Side-chain substitutions in a minibinder against an S9 peptidase

The starting design was an 88-residue minibinder that lay with its third strand along a strand of the target and its second helix against a neighbouring target helix. The target was a peptidase S9 prolyl oligopeptidase catalytic domain-containing protein from Comamonadaceae, and the sequence used may represent one domain of it.

Target sequence: MRPDGIQRPALLVLPGWDDHGKAQFDLLDQDLSAQGWHCRRGNLPDASWPAADRARVNREDNLRQVLRDYQLLHAQERPDAVGVLGFSYGGYMAALLAGMYPFDWLVLRSPAIYPDADWMLPKEDLDRRKVNAYRHTVHTPEGNRALAACAAFKGDVLLVQSEHDQVVPRPVIDSYAWAFGNARSLVRHMLLEADHALSQARWRDTYHAIVMDWLRERRYGGR

Starting binder sequence: MAISEEDLKELEEKYGVEFIPFYEDGLFKVKAVGKDRDKVLLFYDDLVEKVREAGYEPLSMAVTILRDEKENSYDAEITLKLKKKEKS

Folding the sequences together gives this model.
Amino acid sequence: MRPDGIQRPALLVLPGWDDHGKAQFDLLDQDLSAQGWHCRRGNLPDASWPAADRARVNREDNLRQVLRDYQLLHAQERPDAVGVLGFSYGGYMAALLAGMYPFDWLVLRSPAIYPDADWMLPKEDLDRRKVNAYRHTVHTPEGNRALAACAAFKGDVLLVQSEHDQVVPRPVIDSYAWAFGNARSLVRHMLLEADHALSQARWRDTYHAIVMDWLRERRYGGR
Amino acid sequence: MAISEEDLKELEEKYGVEFIPFYEDGLFKVKAVGKDRDKVLLFYDDLVEKVREAGYEPLSMAVTILRDEKENSYDAEITLKLKKKEKS
């Protein structure tokens, strides 16, 4: 029995497309590290990448990079519990990873979804209107590899959505929530009034508190 | 209360689940226990709308669903942080 909870928790943090360097991820890393977490930020495309590389990569390429980041975190830190947190595009990648490794905790913030038929198409070549239309219907594990991965996940899930999200509308969140039928627990938070980017400080502060509280409960054995 | 007895009964009949409202630490909460996880996932939209109609603005909402494999059941709790709307 562990008197103070898990001793070596680790978190892989997967930002959205072009979000890698944003201050919100620095704050998360700072606060978790102060509490003894080992964090790694996944190497997903942002402005620091050469433009030719960003233009070429598809979902398969990005998933392979995320797999390397997960494996490296595990090998370097030798954690006794592992979580994965993903935002938007990083949420899609986190969901896919959940079907490949039996990690303990999954945090999805406004996770994106893409048609399986577009898997090999570079991210920047996606038809934005087609993707938007796809996101306005509910999908099932049988029809989407990210949802199939979620259906296989047996750990604890935190799913956070914004009420007024124009990028990841409600049917996407419903699809994910329903896919987690085998999860040990599912906590679904709605950030009321909030937009996709969390453009107001009060929304960012609420989201940060939700994540930190939830991860604390996981580490120390919530009820 | 943030939802009237009449509105709560309407939702109970719609979803076929008994809902128990209460306050804890200044938060409005609704408990449900059942075998049908999907009804709880559908219910909370209606709850938010009823609470708004009653003159409250939800500042945050959480739906916690715990799976009990041994009992093949789900315990669900909806938690709302509310602000009473200012009347003009």

All structures and binding outcomes here were predictions from computed models, and none was measured.

On the binder's third strand, Met61, Val63, Ile65 and Arg67 made backbone hydrogen bonds with target Met190, Arg188, Leu186 and Arg184, respectively. On its second helix, Leu41 and Leu42 rested against target Trp178, Arg37 reached the target backbone nearby, and Asp45 formed a salt bridge with target Arg170. Each round modified the best design so far, called the incumbent, and was judged against it.

1. Together, A62E and R67K appeared to leave predicted affinity for the target lower. In the starting design, binder Ala62 had rested on target His189, while binder Arg67 had hydrogen-bonded to target Asn182 in addition to pairing its backbone. The variant could not be placed reliably on the target, so no new contacts were available to explain the loss, and neither strand substitution could be blamed alone. The starting design remained the incumbent.

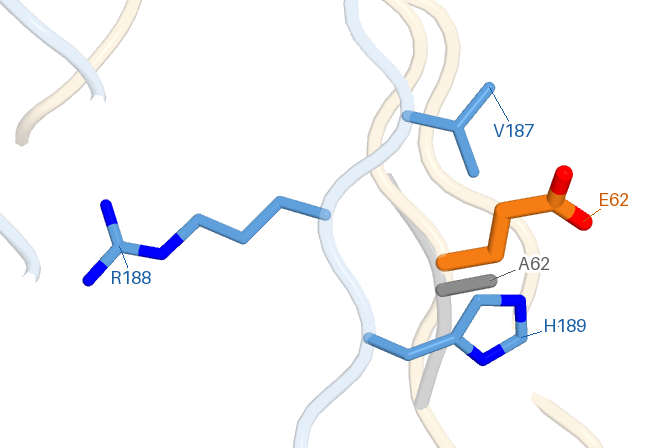
The A62E substitution, with the old side chain in gray, the new one in orange, and target Val187, Arg188 and His189 in blue. In every panel, a dashed line is a polar contact in that particular model; the discussion ignores those that don't recur across predictions.

2. The D38K variant was compared with the incumbent, and its modelled binding was judged better. Asp38, on the binder's second helix, had only grazed target Trp178, whereas lysine packed against it. Lysine carries its charge at the end of a run of methylene groups, which probably offered the indole ring a better surface than the short, polar aspartate had. D38K was carried forward.

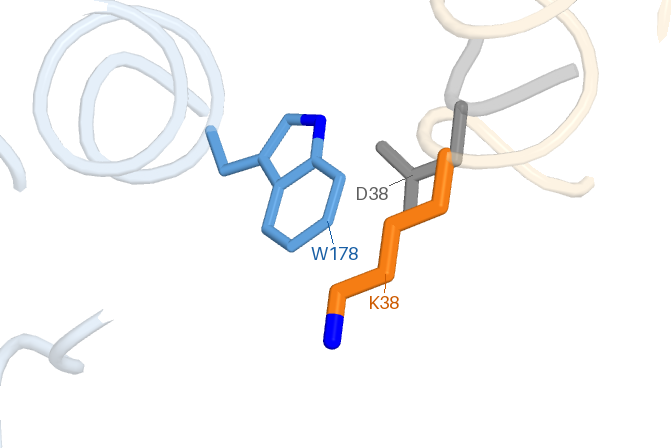
The D38K substitution beside target Trp178.

3. R37I, also in the binder's second helix, was predicted to strengthen binding greatly. Arginine had hydrogen-bonded to the backbone of target Ala177, Trp178 and Phe180 and lain against Gly181. Isoleucine gave up those bonds but kept the glycine contact, and binder Tyr74, on the fourth strand, now settled against Gly181 too. Glycine leaves the backbone open to close approach, and a compact side chain may have covered it without the cost of ordering and desolvating an arginine. R37I joined D38K in the incumbent.

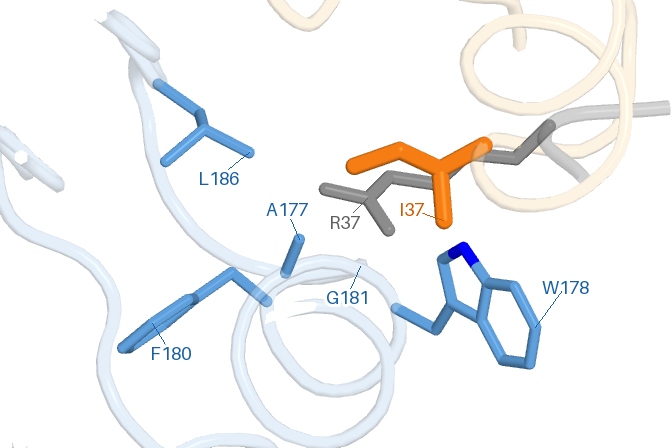
The R37I substitution with target Ala177, Trp178, Phe180, Gly181 and Leu186.

4. For engagement of the target, the computed outcome of R67V was a large loss. In the incumbent, binder Arg67 reached from the third strand into a target loop, hydrogen-bonding to Asn182 and the Gly181 backbone, lying against Asn182 and Ala183, and pairing its backbone with Arg184. Valine barely reached Ala183 and Arg184, and binder Ile37 lost its contact with target Gly181. Although valine generally suits a strand, it seemingly lacked the length and hydrogen-bond donors to hold this loop. Arg67 was retained.

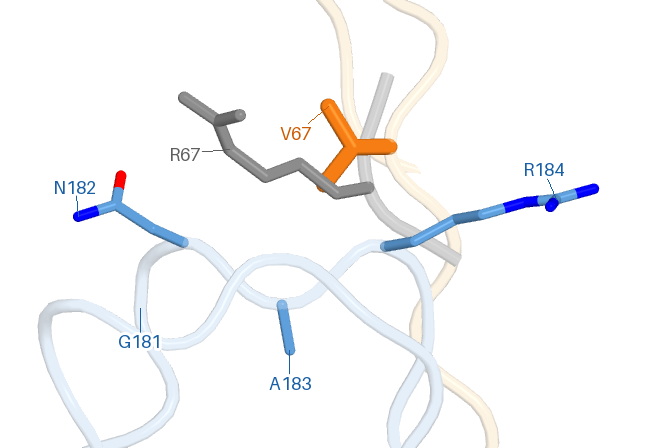
The R67V substitution with target Gly181, Asn182, Ala183 and Arg184.

5. The outcome of L41T with T64M was a large loss of predicted binding. Leu41, on the binder's helix, had packed against target Ala177 and Trp178, and threonine replaced that packing with a hydrogen bond to Trp178. Binder Ile37 also shifted from target Gly181 to Trp178. On the strand, Met64 touched target Val187 just as Thr64 had. The lost nonpolar contact at position 41 looked the likelier cause, although the pair could not be separated. Neither substitution was kept.

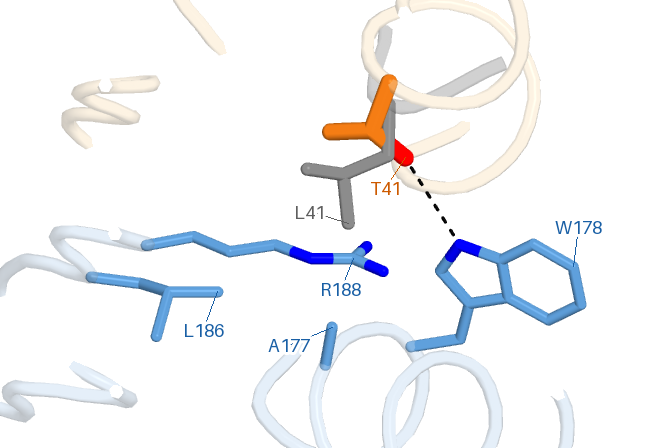
The L41T substitution among target Ala177, Trp178, Leu186 and Arg188.

6. The predicted effect of L66D on binding was essentially null. Leu66, on the binder's third strand, had lain against target Ser185, while aspartate made only glancing contact with Arg184 and Ser185. No salt bridge with that arginine appeared. Since the leucine could be removed at little cost, its contact with the small, polar serine probably contributed little. The incumbent stood.

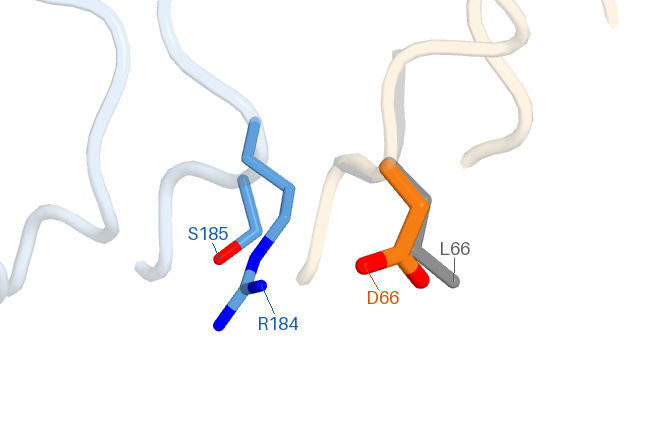
The L66D substitution beside target Arg184 and Ser185.

7. It seemed that L59R left predicted affinity about where it had been. Leu59, early in the binder's third strand, had scarcely touched target Leu192, and the same was true of arginine. Exchanging a hydrophobic side chain for a charged one presumably mattered little because this position lay at the fringe of the interface. The substitution was not adopted.

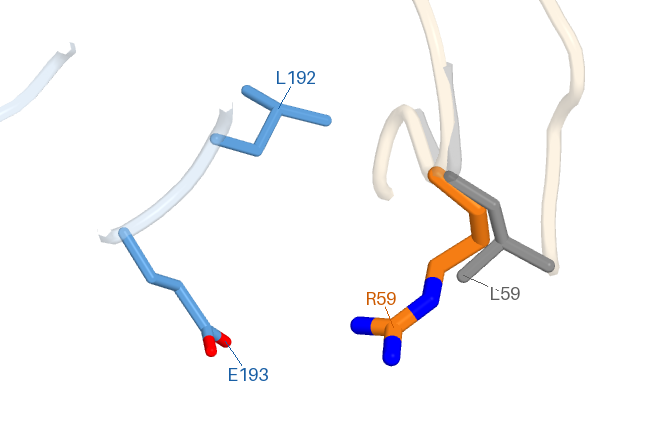
The L59R substitution near target Leu192 and Glu193.

8. The L66M variant was set against the incumbent, and its computed binding was judged roughly equivalent. Methionine rested on target Ser185 as leucine had, a conservative exchange of one nonpolar side chain for another. Together with L66D, this suggested that binder position 66 tolerated quite different chemistries. Leu66 stayed.

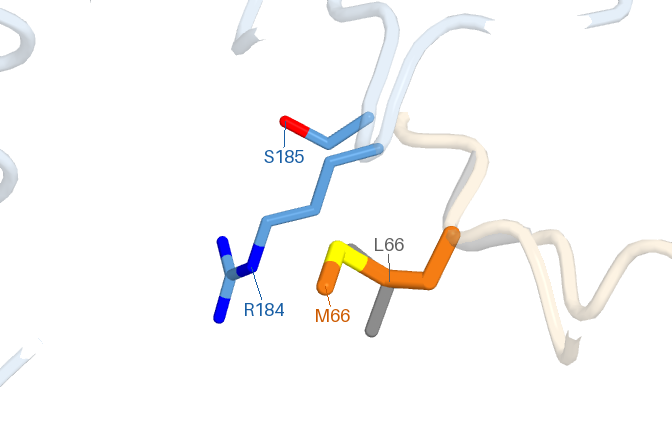
The L66M substitution beside target Arg184 and Ser185.

9. L41E, in the binder's helix, was predicted to weaken binding severely. Glutamate lost the leucine's contact with target Ala177, yet it packed against and hydrogen-bonded to Trp178 and formed a salt bridge with Arg188. Binder Tyr44 also gained contacts with that arginine, while binder Ile37 and Met61 came away from target Gly181 and Leu192, respectively. The new polar interactions probably could not repay the cost of desolvating a carboxylate and disturbing the packing. As with threonine, an added hydrogen bond was a poor guide to the outcome. Leu41 was retained.

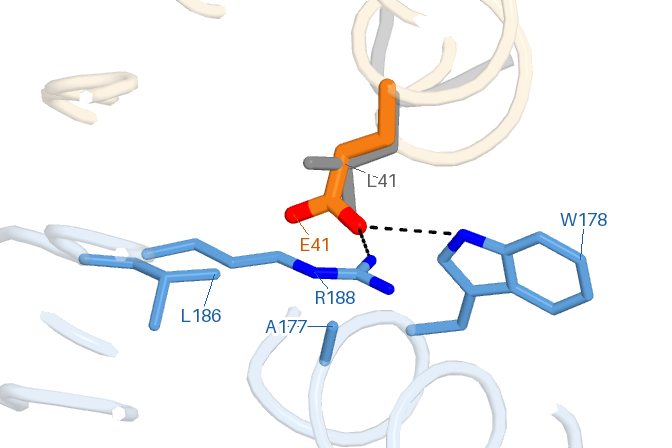
The L41E substitution among target Ala177, Trp178, Leu186 and Arg188.

10. The outcome of M61Y with I65F for modelled engagement of the target was a large loss. Both strand positions kept their backbone bonds and packing, Tyr61 with target Met190 and Phe65 with target Leu186, but tyrosine lacked methionine's contact with Leu192. On the binder's helix, Ile37, Leu41 and Leu42 lost their respective contacts with target Gly181, Ala177 and Trp178. Leu41 now met target Arg188, and binder Tyr74 bonded to the backbone of target Phe180. One or both bulky rings may have unseated the helix, and the pair was discarded.

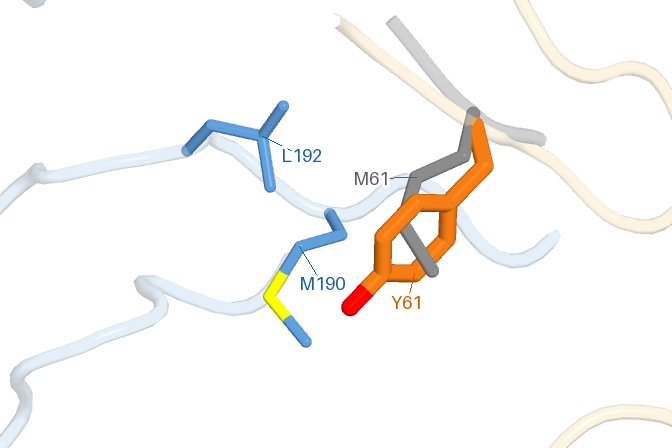
The M61Y substitution with target Met190 and Leu192.

11. The result of R67W was a steep fall in predicted binding. Tryptophan preserved the backbone pairing with target Arg184 and leaned against that residue, but the arginine's interactions with Gly181, Asn182 and Ala183 disappeared. Binder Ile37 again left target Gly181. Size alone appeared insufficient here, perhaps because a rigid ring could not place donors in the loop as a flexible arginine could. The incumbent was unchanged.

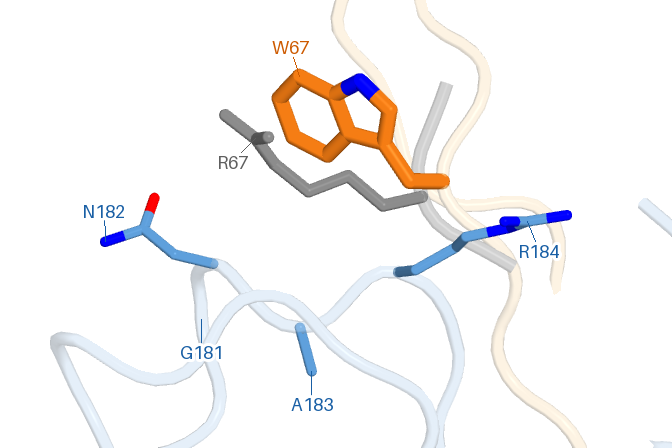
The R67W substitution with target Gly181, Asn182, Ala183 and Arg184.

12. The computed effect of L41V with R67Q on binding was strongly unfavorable. Valine, shorter than leucine, still met target Trp178 but no longer packed against Ala177. Glutamine, though able to donate hydrogen bonds, only skimmed the target loop from Gly181 to Arg184. Farther off, binder Met61 lost target Leu192, and binder Glu57 came near the like-charged target Glu193. Both substituted positions had shed contacts, so the loss could not be assigned to either, and neither change was kept.

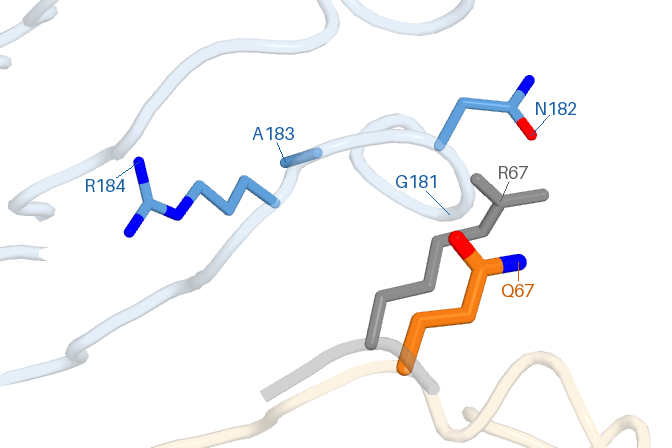
The R67Q substitution with target Gly181, Asn182, Ala183 and Arg184.

13. R67S appeared to leave predicted affinity far lower. Serine made only faint contact with target Gly181 and Ala183, and both the loop hydrogen bonds and the backbone pairing with Arg184 were gone. Binder Ile37 moved from target Gly181 to Trp178. A small polar residue thus fared as the nonpolar and aromatic ones had, suggesting that the site depended on arginine's combination of reach and hydrogen bonding. Arg67 stayed in place.

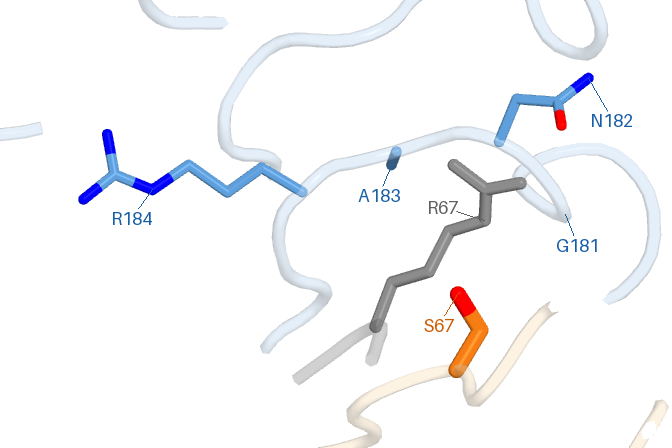
The R67S substitution with target Gly181, Asn182, Ala183 and Arg184.

14. The variant carrying F19A and A62H was compared with the incumbent, and its predicted binding was judged better. Position 19, on the binder's first strand, had no persistent target contact as either residue. His62 packed against target His189 as Ala62 had, while the salt bridge between binder Arg52 and target Glu163 was lost. An imidazole ring might have offered His189 more surface than a methyl group, or F19A might have acted through the binder's fold, but the contacts did not settle the matter. Both substitutions were carried forward.

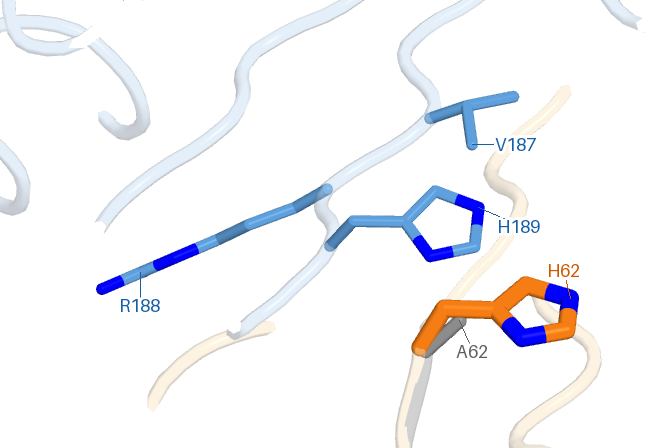
The A62H substitution with target Val187, Arg188 and His189.

15. For modelled engagement of the target, I37H with T64F brought no real change. On the helix, His37 kept the contact with target Gly181, added packing against Trp178 and Phe180, and hydrogen-bonded to the Ala177 backbone. On the strand, Phe64 covered target Ser185 as well as Val187. Target Leu186 gained a contact with binder Leu41 but lost its packing with Ile65, and binder Arg67 came away from target Ala183. Gains and losses may have cancelled, and the incumbent was kept.

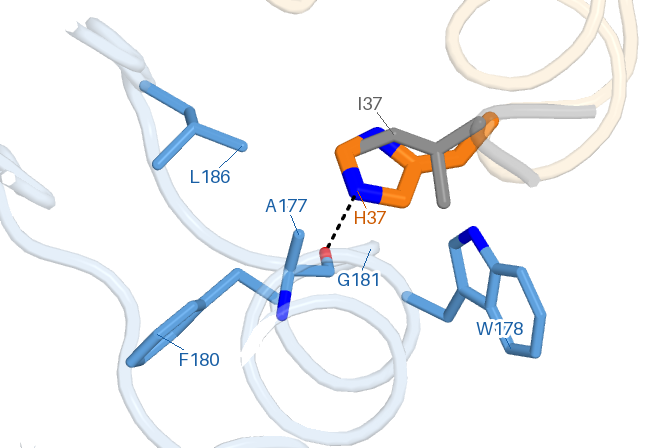
The I37H substitution with target Ala177, Trp178, Phe180, Gly181 and Leu186.

The best design overall was the incumbent from round 14, carrying F19A, R37I, D38K and A62H. Its predicted binding ranked far above that of the start, and its interface was modelled with confidence.

Final binder sequence: MAISEEDLKELEEKYGVEAIPFYEDGLFKVKAVGKDIKKVLLFYDDLVEKVREAGYEPLSMHVTILRDEKENSYDAEITLKLKKKEKS

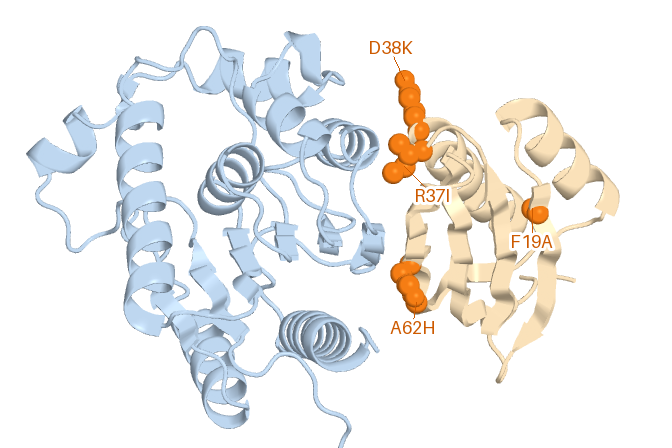
The whole final complex, with the target in pale blue, the binder in pale orange and the side chains that differ from the start as orange spheres.

Against this target, the predictions favored a binder that paired its backbone with target Met190, Arg188, Leu186 and Arg184 through positions 61, 63, 65 and 67, while a helix covered the patch formed by Ala177, Trp178 and Gly181. On that helix they favored leucine at 41, alongside the unvaried Leu42, with lysine over aspartate at 38 and isoleucine over arginine at 37. Histidine at 37 was tolerated in combination with T64F. On the strand they favored arginine at 67, long enough to lie along the target loop and hydrogen-bond to it. Histidine at 62 was favored together with alanine at 19, although neither was tested alone, and positions 59 and 66 were indifferent to the replacements tried.

The models argued against replacing binder Arg67, putting glutamate at 41, or introducing aromatic rings at 61 and 65 together. Shorter side chains at 41 were also suspect, though they were tried only in pairs. Added hydrogen bonds and salt bridges did not improve predicted binding when they came at the expense of the helix's nonpolar packing.